# Editing a minibinder against a Cytophagales nucleotidyl transferase domain

The target is a polymerase nucleotidyl transferase domain-containing protein from Cytophagales, possibly just one domain of it, and the design is a 64-residue minibinder.

Target sequence: MAFVTDLEAVNREVTDIMKRHYGDRLVKILLFGSYARGDFDEESDVDYLVLLDEENVSPFKEVATTVAARNAYYLDTLIDISAVVVSHNKFLTSNRIFFREVRKDAKCIYER

Starting binder: PEYKYLYGLLLYIERNEDTIYVYADIPGFEYSAIKEDGEIYARADDPDDAEDFKKAVKKFLEEL

Predicted starting complex, target first:
Amino acid sequence: MAFVTDLEAVNREVTDIMKRHYGDRLVKILLFGSYARGDFDEESDVDYLVLLDEENVSPFKEVATTVAARNAYYLDTLIDISAVVVSHNKFLTSNRIFFREVRKDAKCIYER
Amino acid sequence: PEYKYLYGLLLYIERNEDTIYVYADIPGFEYSAIKEDGEIYARADDPDDAEDFKKAVKKFLEEL
Repeated sequence: MAFVTDLEAVNREVTDIMKRHYGDRLVKILLFGSYARGDFDEESDVDYLVLLDEENVSPFKEVATTVAARNAYYLDTLIDISAVVVSHNKFLTSNRIFFREVRKDAKCIYER
Repeated sequence: PEYKYLYGLLLYIERNEDTIYVYADIPGFEYSAIKEDGEIYARADDPDDAEDFKKAVKKFLEEL
């Protein structure tokens, strides 16, 4: 299936985007959701959790930081990238259900 | 409900008489705001995020 080949290309593009925007603040990128589990369909976003080396990260504000690059990729490929940006330390220590599920199922695609 | 974009994020906007409801959804995070009687009240999973969302909603609604 072409998805596995396309997924590697998507992983590379997301990594390039995030390195460009965050530089040395970028600690790790995790693939999660349906593409990490293998149960995606044609309408599924490709979901990434982006971990930064800082304490105060606003997921809402960081959507705006990366949106232009993610939209450009969508226009070029029709692949919808979802990127949630959070503090690395909060991800490691939080007991929120979302973070626990990501820690369980995610695949690391980039580590500083 | 109406669907509008703010910062590339999809917002759901619902109007009920004198009240405007605004919702945004990021995987793992939920944001909501209500405008009623000229005041905006916002909620998010992270309280610091709620204040930022409130400011963005206020600015967005002023441009409509």

The site on the target combines a helical stretch bearing Pro59, Phe60, Lys61 and Val63 with a strand surface bearing Val84 and Val86. Loops contribute Ser58 and Arg96. All structures and binding effects described here are computed, and none has been measured. Each trial edits the baseline, meaning the best design so far.

## Trial 1: Y7F, F29W and F53L

Swapped into the baseline, Y7F, F29W and F53L severely impair predicted binding. The binder's Tyr7 and Phe53 normally lie against target Phe60, while its Phe29 fits among Pro59, Val84, Val86 and Arg96. The variant cannot be placed reliably, so crowding by tryptophan and poorer coverage by leucine are only possibilities.

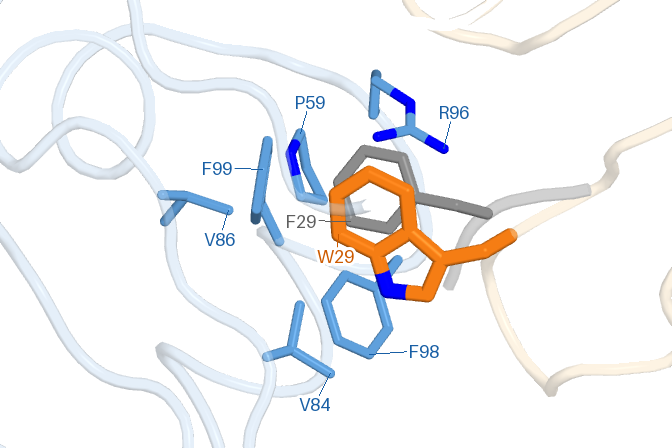
F29W overlaid on the baseline pose near target Pro59, Val84 and Val86, with the old side chain gray, the new one orange and target residues blue. Only one of the repeated predictions is pictured each time, with dashes for its possible hydrogen bonds; the text follows the consensus of the predictions, so the two can differ.

## Trial 2: P27E, D45Q and D52T

The P27E, D45Q and D52T variant loses predicted affinity. In the baseline, binder Pro27 touches target Val84, and binder Asp45 and Asp52 form salt bridges to Arg96 and Lys61. No dependable pose emerges, but removing those charges or adding one beside a valine could each be costly.

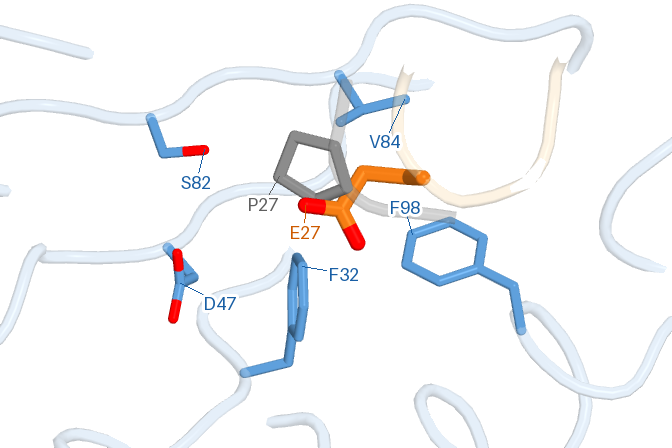
P27E beside target Phe32, Val84 and Phe98.

## Trial 3: G8W, D45E and F53L

Following G8W, D45E and F53L, the target is expected to be bound less well than by the baseline. Binder Gly8 only grazes target Val67, and its loop may not accommodate tryptophan. However, the partners of target Arg96 and Phe60 change too, and the uncertain pose cannot separate these effects.

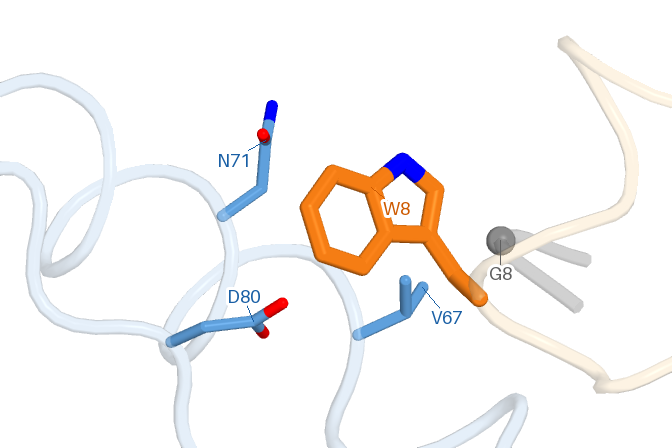
G8W near target Val67, Asn71 and Asp80.

## Trial 4: Y7F, D45E and F53S

Compared with the baseline, the binder carrying Y7F, D45E and F53S shows a large loss of predicted affinity. Its new contacts are unresolved. The most drastic edit chemically is F53S, which trades a ring resting on target Phe60 for a small polar group, though its effect is not isolated.

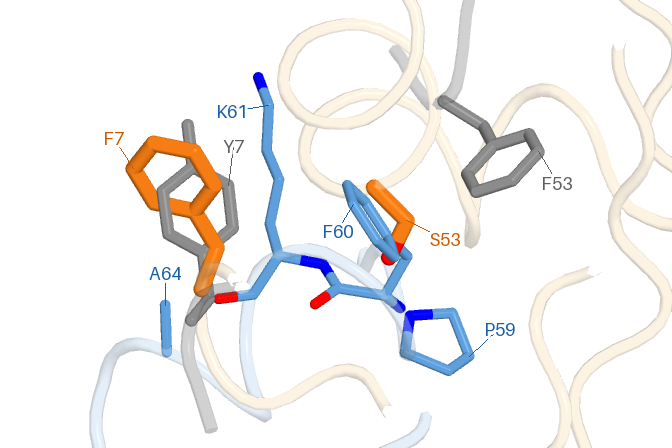
Y7F and F53S overlaid on the baseline pose near target Phe60 and Ala64.

## Trial 5: Y7W, I26V and D49S

Introducing Y7W, I26V and D49S weakens modelled binding. Binder Tyr7 originally covers target Phe60 and Ala64, Ile26 reaches Phe60, Val63 and Val84, and Asp49 hydrogen-bonds to Ser58. Resizing all three may spoil the fit, but there is no trustworthy pose to show how.

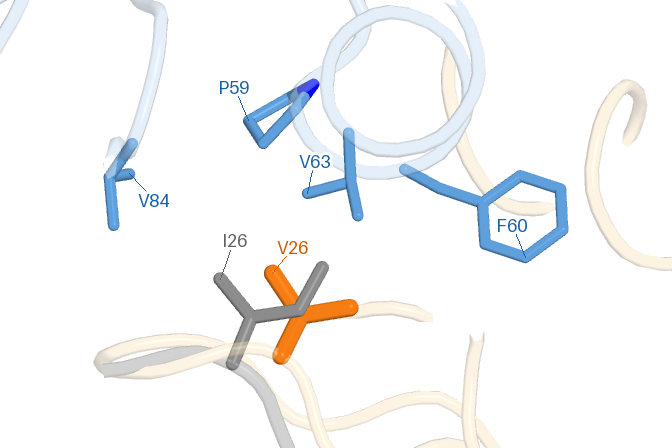
I26V among target Pro59, Phe60, Val63 and Val84.

## Trial 6: D45S and F53N

D45S with F53N gives a steep drop in predicted affinity. The binder's placement becomes uncertain. Serine cannot keep the salt bridge to target Arg96, and asparagine is a poor substitute for an aromatic ring against target Phe60, so either edit could contribute.

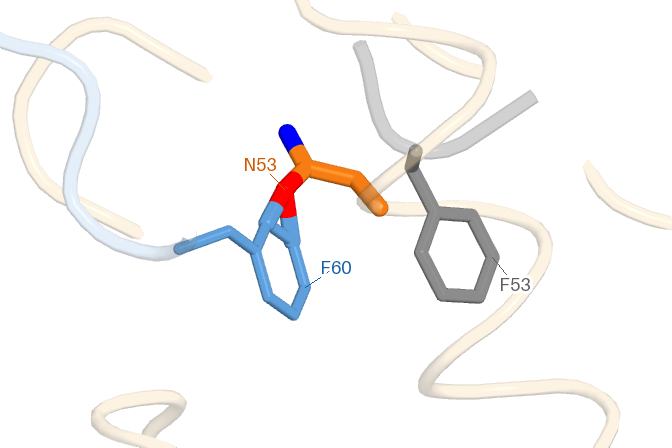
F53N beside target Phe60.

## Trial 7: P27I, F29V and D46Q

After P27I, F29V and D46Q, the target is predicted to be held far more weakly. Binder Pro27 and Phe29 had shared target Val84, while binder Asp46 paired with Lys90. Valine may be too short to replace the ring, although the variant yields no reliable geometry to check this.

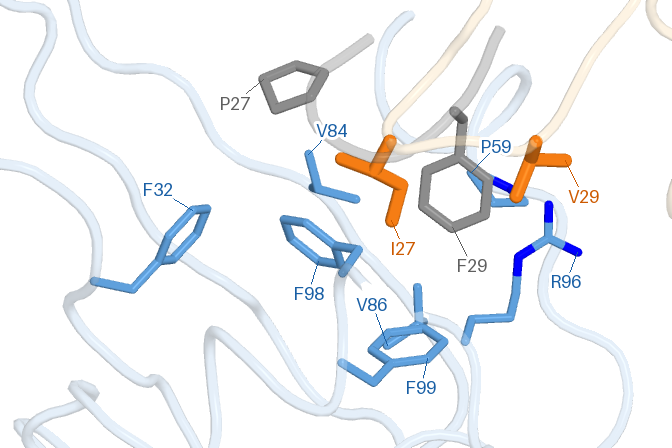
P27I and F29V near target Phe32, Pro59, Val84 and Val86.

## Trial 8: D49E

Relative to the baseline, the D49E binder shows lower computed affinity. Its original Asp49 nestles against target Ser58 and hydrogen-bonds to it. The new pose is uncertain, but glutamate keeps the charge while adding a methylene, which suggests that side-chain length matters here.

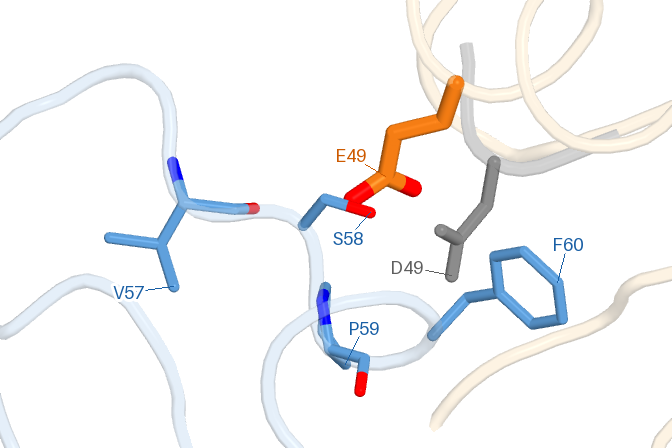
D49E beside target Ser58, Pro59 and Phe60.

## Trial 9: D48Q

Placed in the baseline, D48Q leaves predicted binding about the same. Neither side chain at this helical position steadily touches the target. Binder Ile26 loses target Val63, and binder Phe29 loses Arg96, apparently at little cost. The edit is not kept.

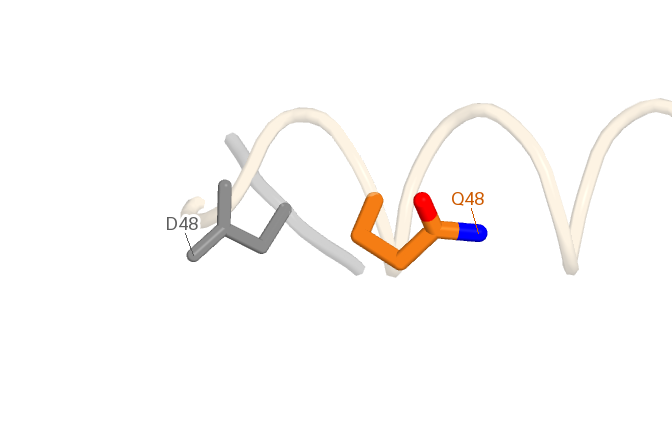
D48Q on the binder, with no target residue close enough to draw.

## Trial 10: L9V

The L9V variant is roughly level in predicted affinity. Valine retains leucine's contact with target Phe60 and adds Val63, while binder Glu30 gains a salt bridge to Arg96. Perhaps offsetting this, binder Ile26 leaves Val63 and Val84, and the Gly28 backbone loses its hydrogen bond to Arg96. The baseline stands.

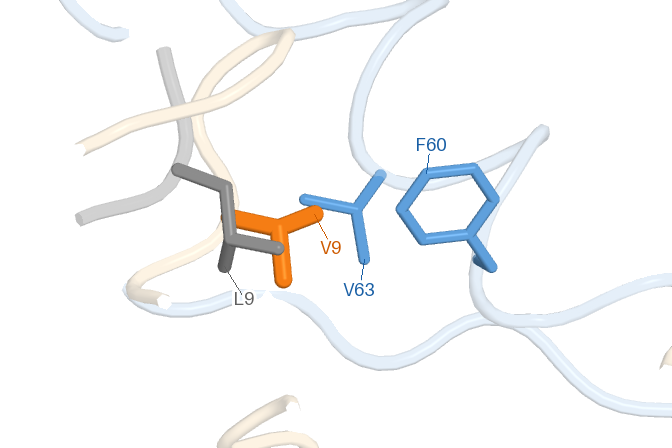
L9V beside target Phe60 and Val63.

## Trial 11: P27L

Following P27L, the target is expected to be bound about as well as before. Leucine keeps proline's contact with target Val84 and reaches Phe98, and binder Tyr7 picks up Val67. Packing is lost between binder Ile26, Phe29 and Asp52 and target Val63, Val84 and Lys61, respectively. This looks like an even trade, and proline stays.

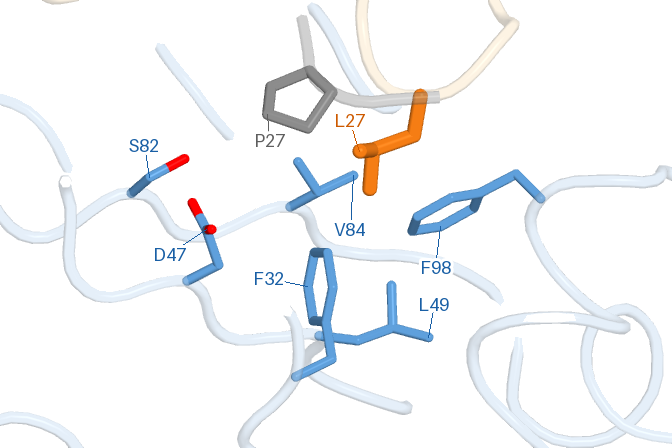
P27L near target Phe32, Val84 and Phe98.

## Trial 12: P27I and A56P

Against the baseline, the binder with P27I and A56P shows reduced predicted affinity. Its Pro27 had touched target Val84 and its Ala56 target Phe60, but the replacements cannot be located with confidence. Proline lacks a backbone amide hydrogen and could distort the helix at position 56, though P27I may also contribute.

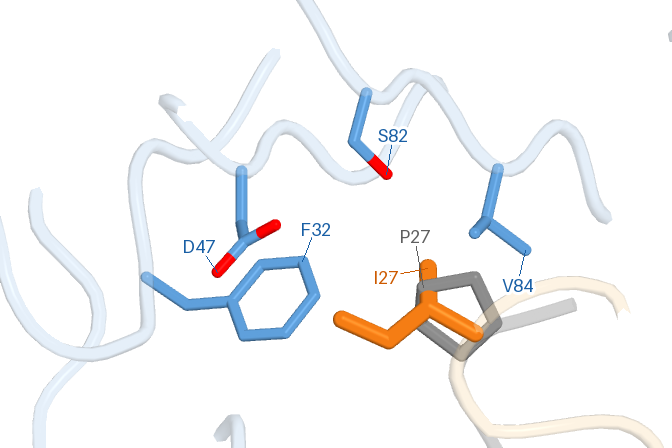
P27I near target Phe32, Ser82 and Val84.

## Trial 13: I13V and I26L

Together, I13V and I26L boost predicted binding. Binder position 13 has no steady target contact before or after, while position 26 shifts from target Phe60, Val63 and Val84 to Pro59 and Val63. Binder Asp49 gains a hydrogen bond to the Phe60 backbone, and binder Asp52 exchanges its Lys61 salt bridge for a hydrogen bond to Ser58.

Leucine branches farther from the backbone than isoleucine, which may let the binder settle better against the target helix. Neither edit is tested alone, and both enter the baseline.

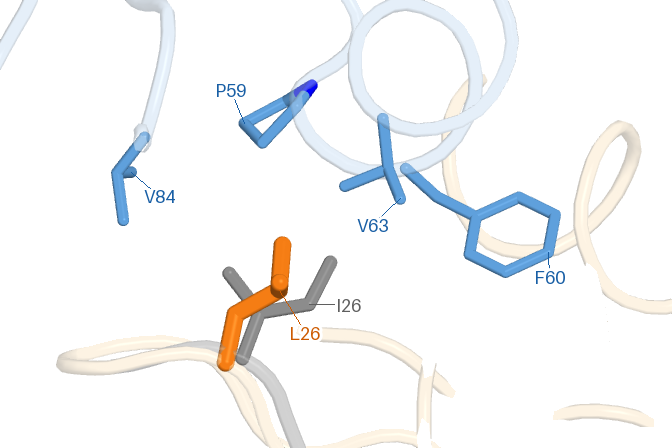
I26L among target Pro59, Phe60, Val63 and Val84.

## Trial 14: D52H

D52H brings a large gain in predicted affinity. Where the aspartate hydrogen-bonded to target Ser58, histidine lies against target Lys61. Its ring offers a broad surface for the lysine's aliphatic stem and may be cheaper to shield from water than a carboxylate. The gain comes despite the loss of the salt bridge from binder Asp46 to target Lys90. His52 is carried forward.

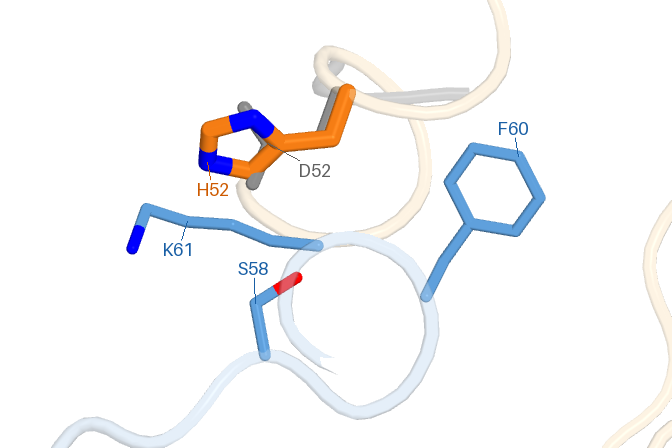
D52H beside target Ser58, Phe60 and Lys61.

## Trial 15: T19S, I34T and D45E

With T19S, I34T and D45E, the target is predicted to be bound much as by the baseline. Binder positions 19 and 34 make no lasting target contact. Glu45 preserves aspartate's salt bridge to target Arg96 and adds packing there, without evident benefit. The set is not adopted.

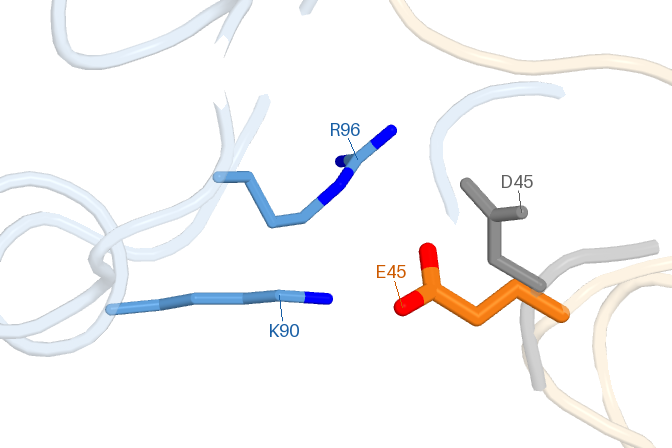
D45E near target Lys90 and Arg96.

## Trial 16: D25T, I34T and K58E

Compared with the baseline, the binder carrying D25T, I34T and K58E gains predicted affinity. None of these positions steadily touches the target, before or after, and the only contact change is that binder Leu26 sheds a seemingly marginal contact with target Val84. The contacts do not explain the gain. All three edits are kept.

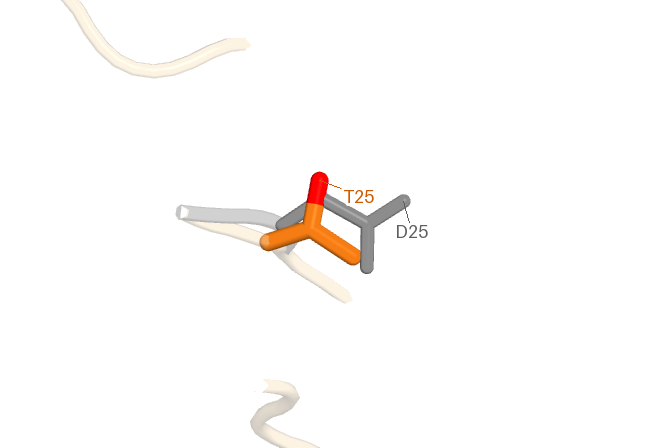
D25T on the binder, with no target residue near enough to show.

## Trial 17: E17G and D45E

Added to the baseline, E17G and D45E scarcely alter modelled binding. Neither residue at binder position 17 engages the target consistently. Glu45 keeps the salt bridge to target Arg96, leans against it and also pairs with Lys90, but competition from water may make the extra pairing worth little. Neither edit is retained.

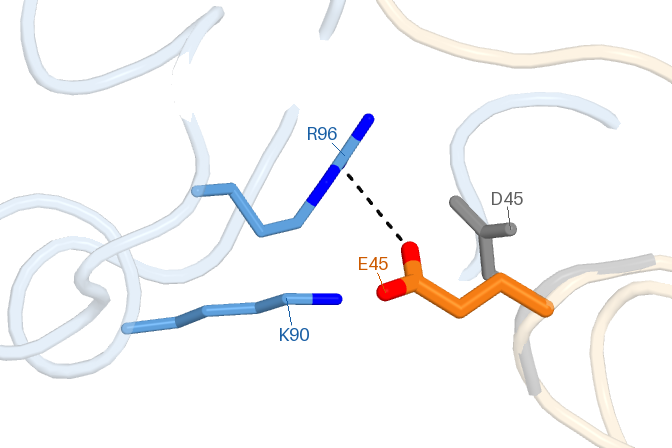
D45E with target Lys90 and Arg96.

## Trial 18: F29A and D48Q

The F29A and D48Q variant suffers a large loss of predicted affinity. Binder Phe29 spans target Pro59, Val84 and Val86, whereas alanine holds none of them. Binder Asp49 gains packing against Phe60, and His52 loses a contact with Ser58. Position 48 only brushes target Ser58 either way, and D48Q alone was neutral on an earlier baseline, so the missing ring is the likely cause.

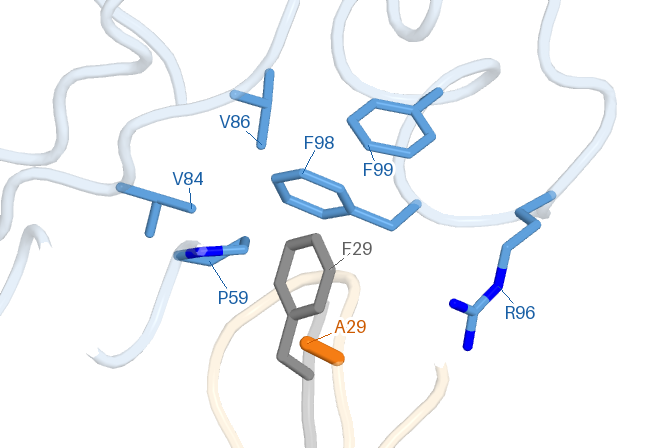
F29A facing target Pro59, Val84 and Val86.

## The final design and what this target wants

The best design is the one from trial 16, carrying I13V, D25T, I26L, I34T, D52H and K58E. It is predicted to bind far better than the start, and its interface is modelled with confidence.

Final binder: PEYKYLYGLLLYVERNEDTIYVYATLPGFEYSATKEDGEIYARADDPDDAEHFKKAVEKFLEEL

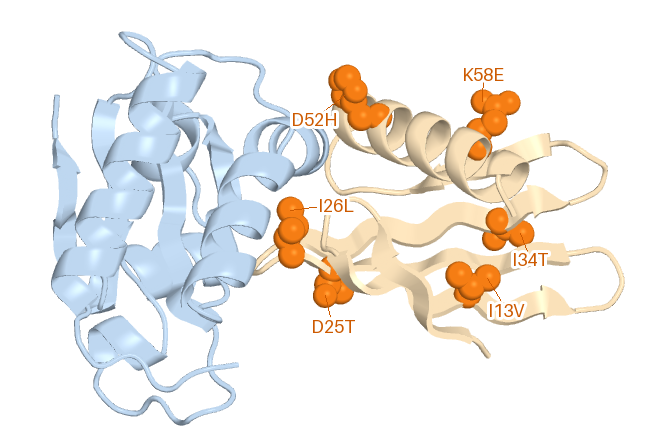
The whole final complex, with the target pale blue, the binder pale orange and side chains that differ from the start as orange spheres.

The predictions favor a hydrophobic enclosure around target Phe60, built from binder Tyr7, Leu9, Tyr31, Phe53 and Ala56. Alongside it, they favor phenylalanine at binder position 29, covering target Pro59, Val84 and Val86. Binder Leu26, introduced with Val13, suits target Pro59 and Val63, while binder Pro27 meets Phe32, Val84 and Phe98.

Among the polar positions, they favor a short aspartate at 49, hydrogen-bonding to target Ser58 and the Phe60 backbone, and histidine at 52 against Ser58 and Lys61, the clearest single improvement. Binder Tyr31 also bonds to the Phe60 backbone. Target Arg96 is held by the binder's Gly28 backbone and an acid at 45, where aspartate and glutamate both appear acceptable.

They argue against shrinking binder Phe29 or lengthening Asp49. More tentatively, since these edits always came with others, they discourage replacing Phe53 or placing tryptophan at 29, a negative charge at 27 or proline at 56. Overall, they favor well-fitted packing and hydrogen bonds over additional salt bridges.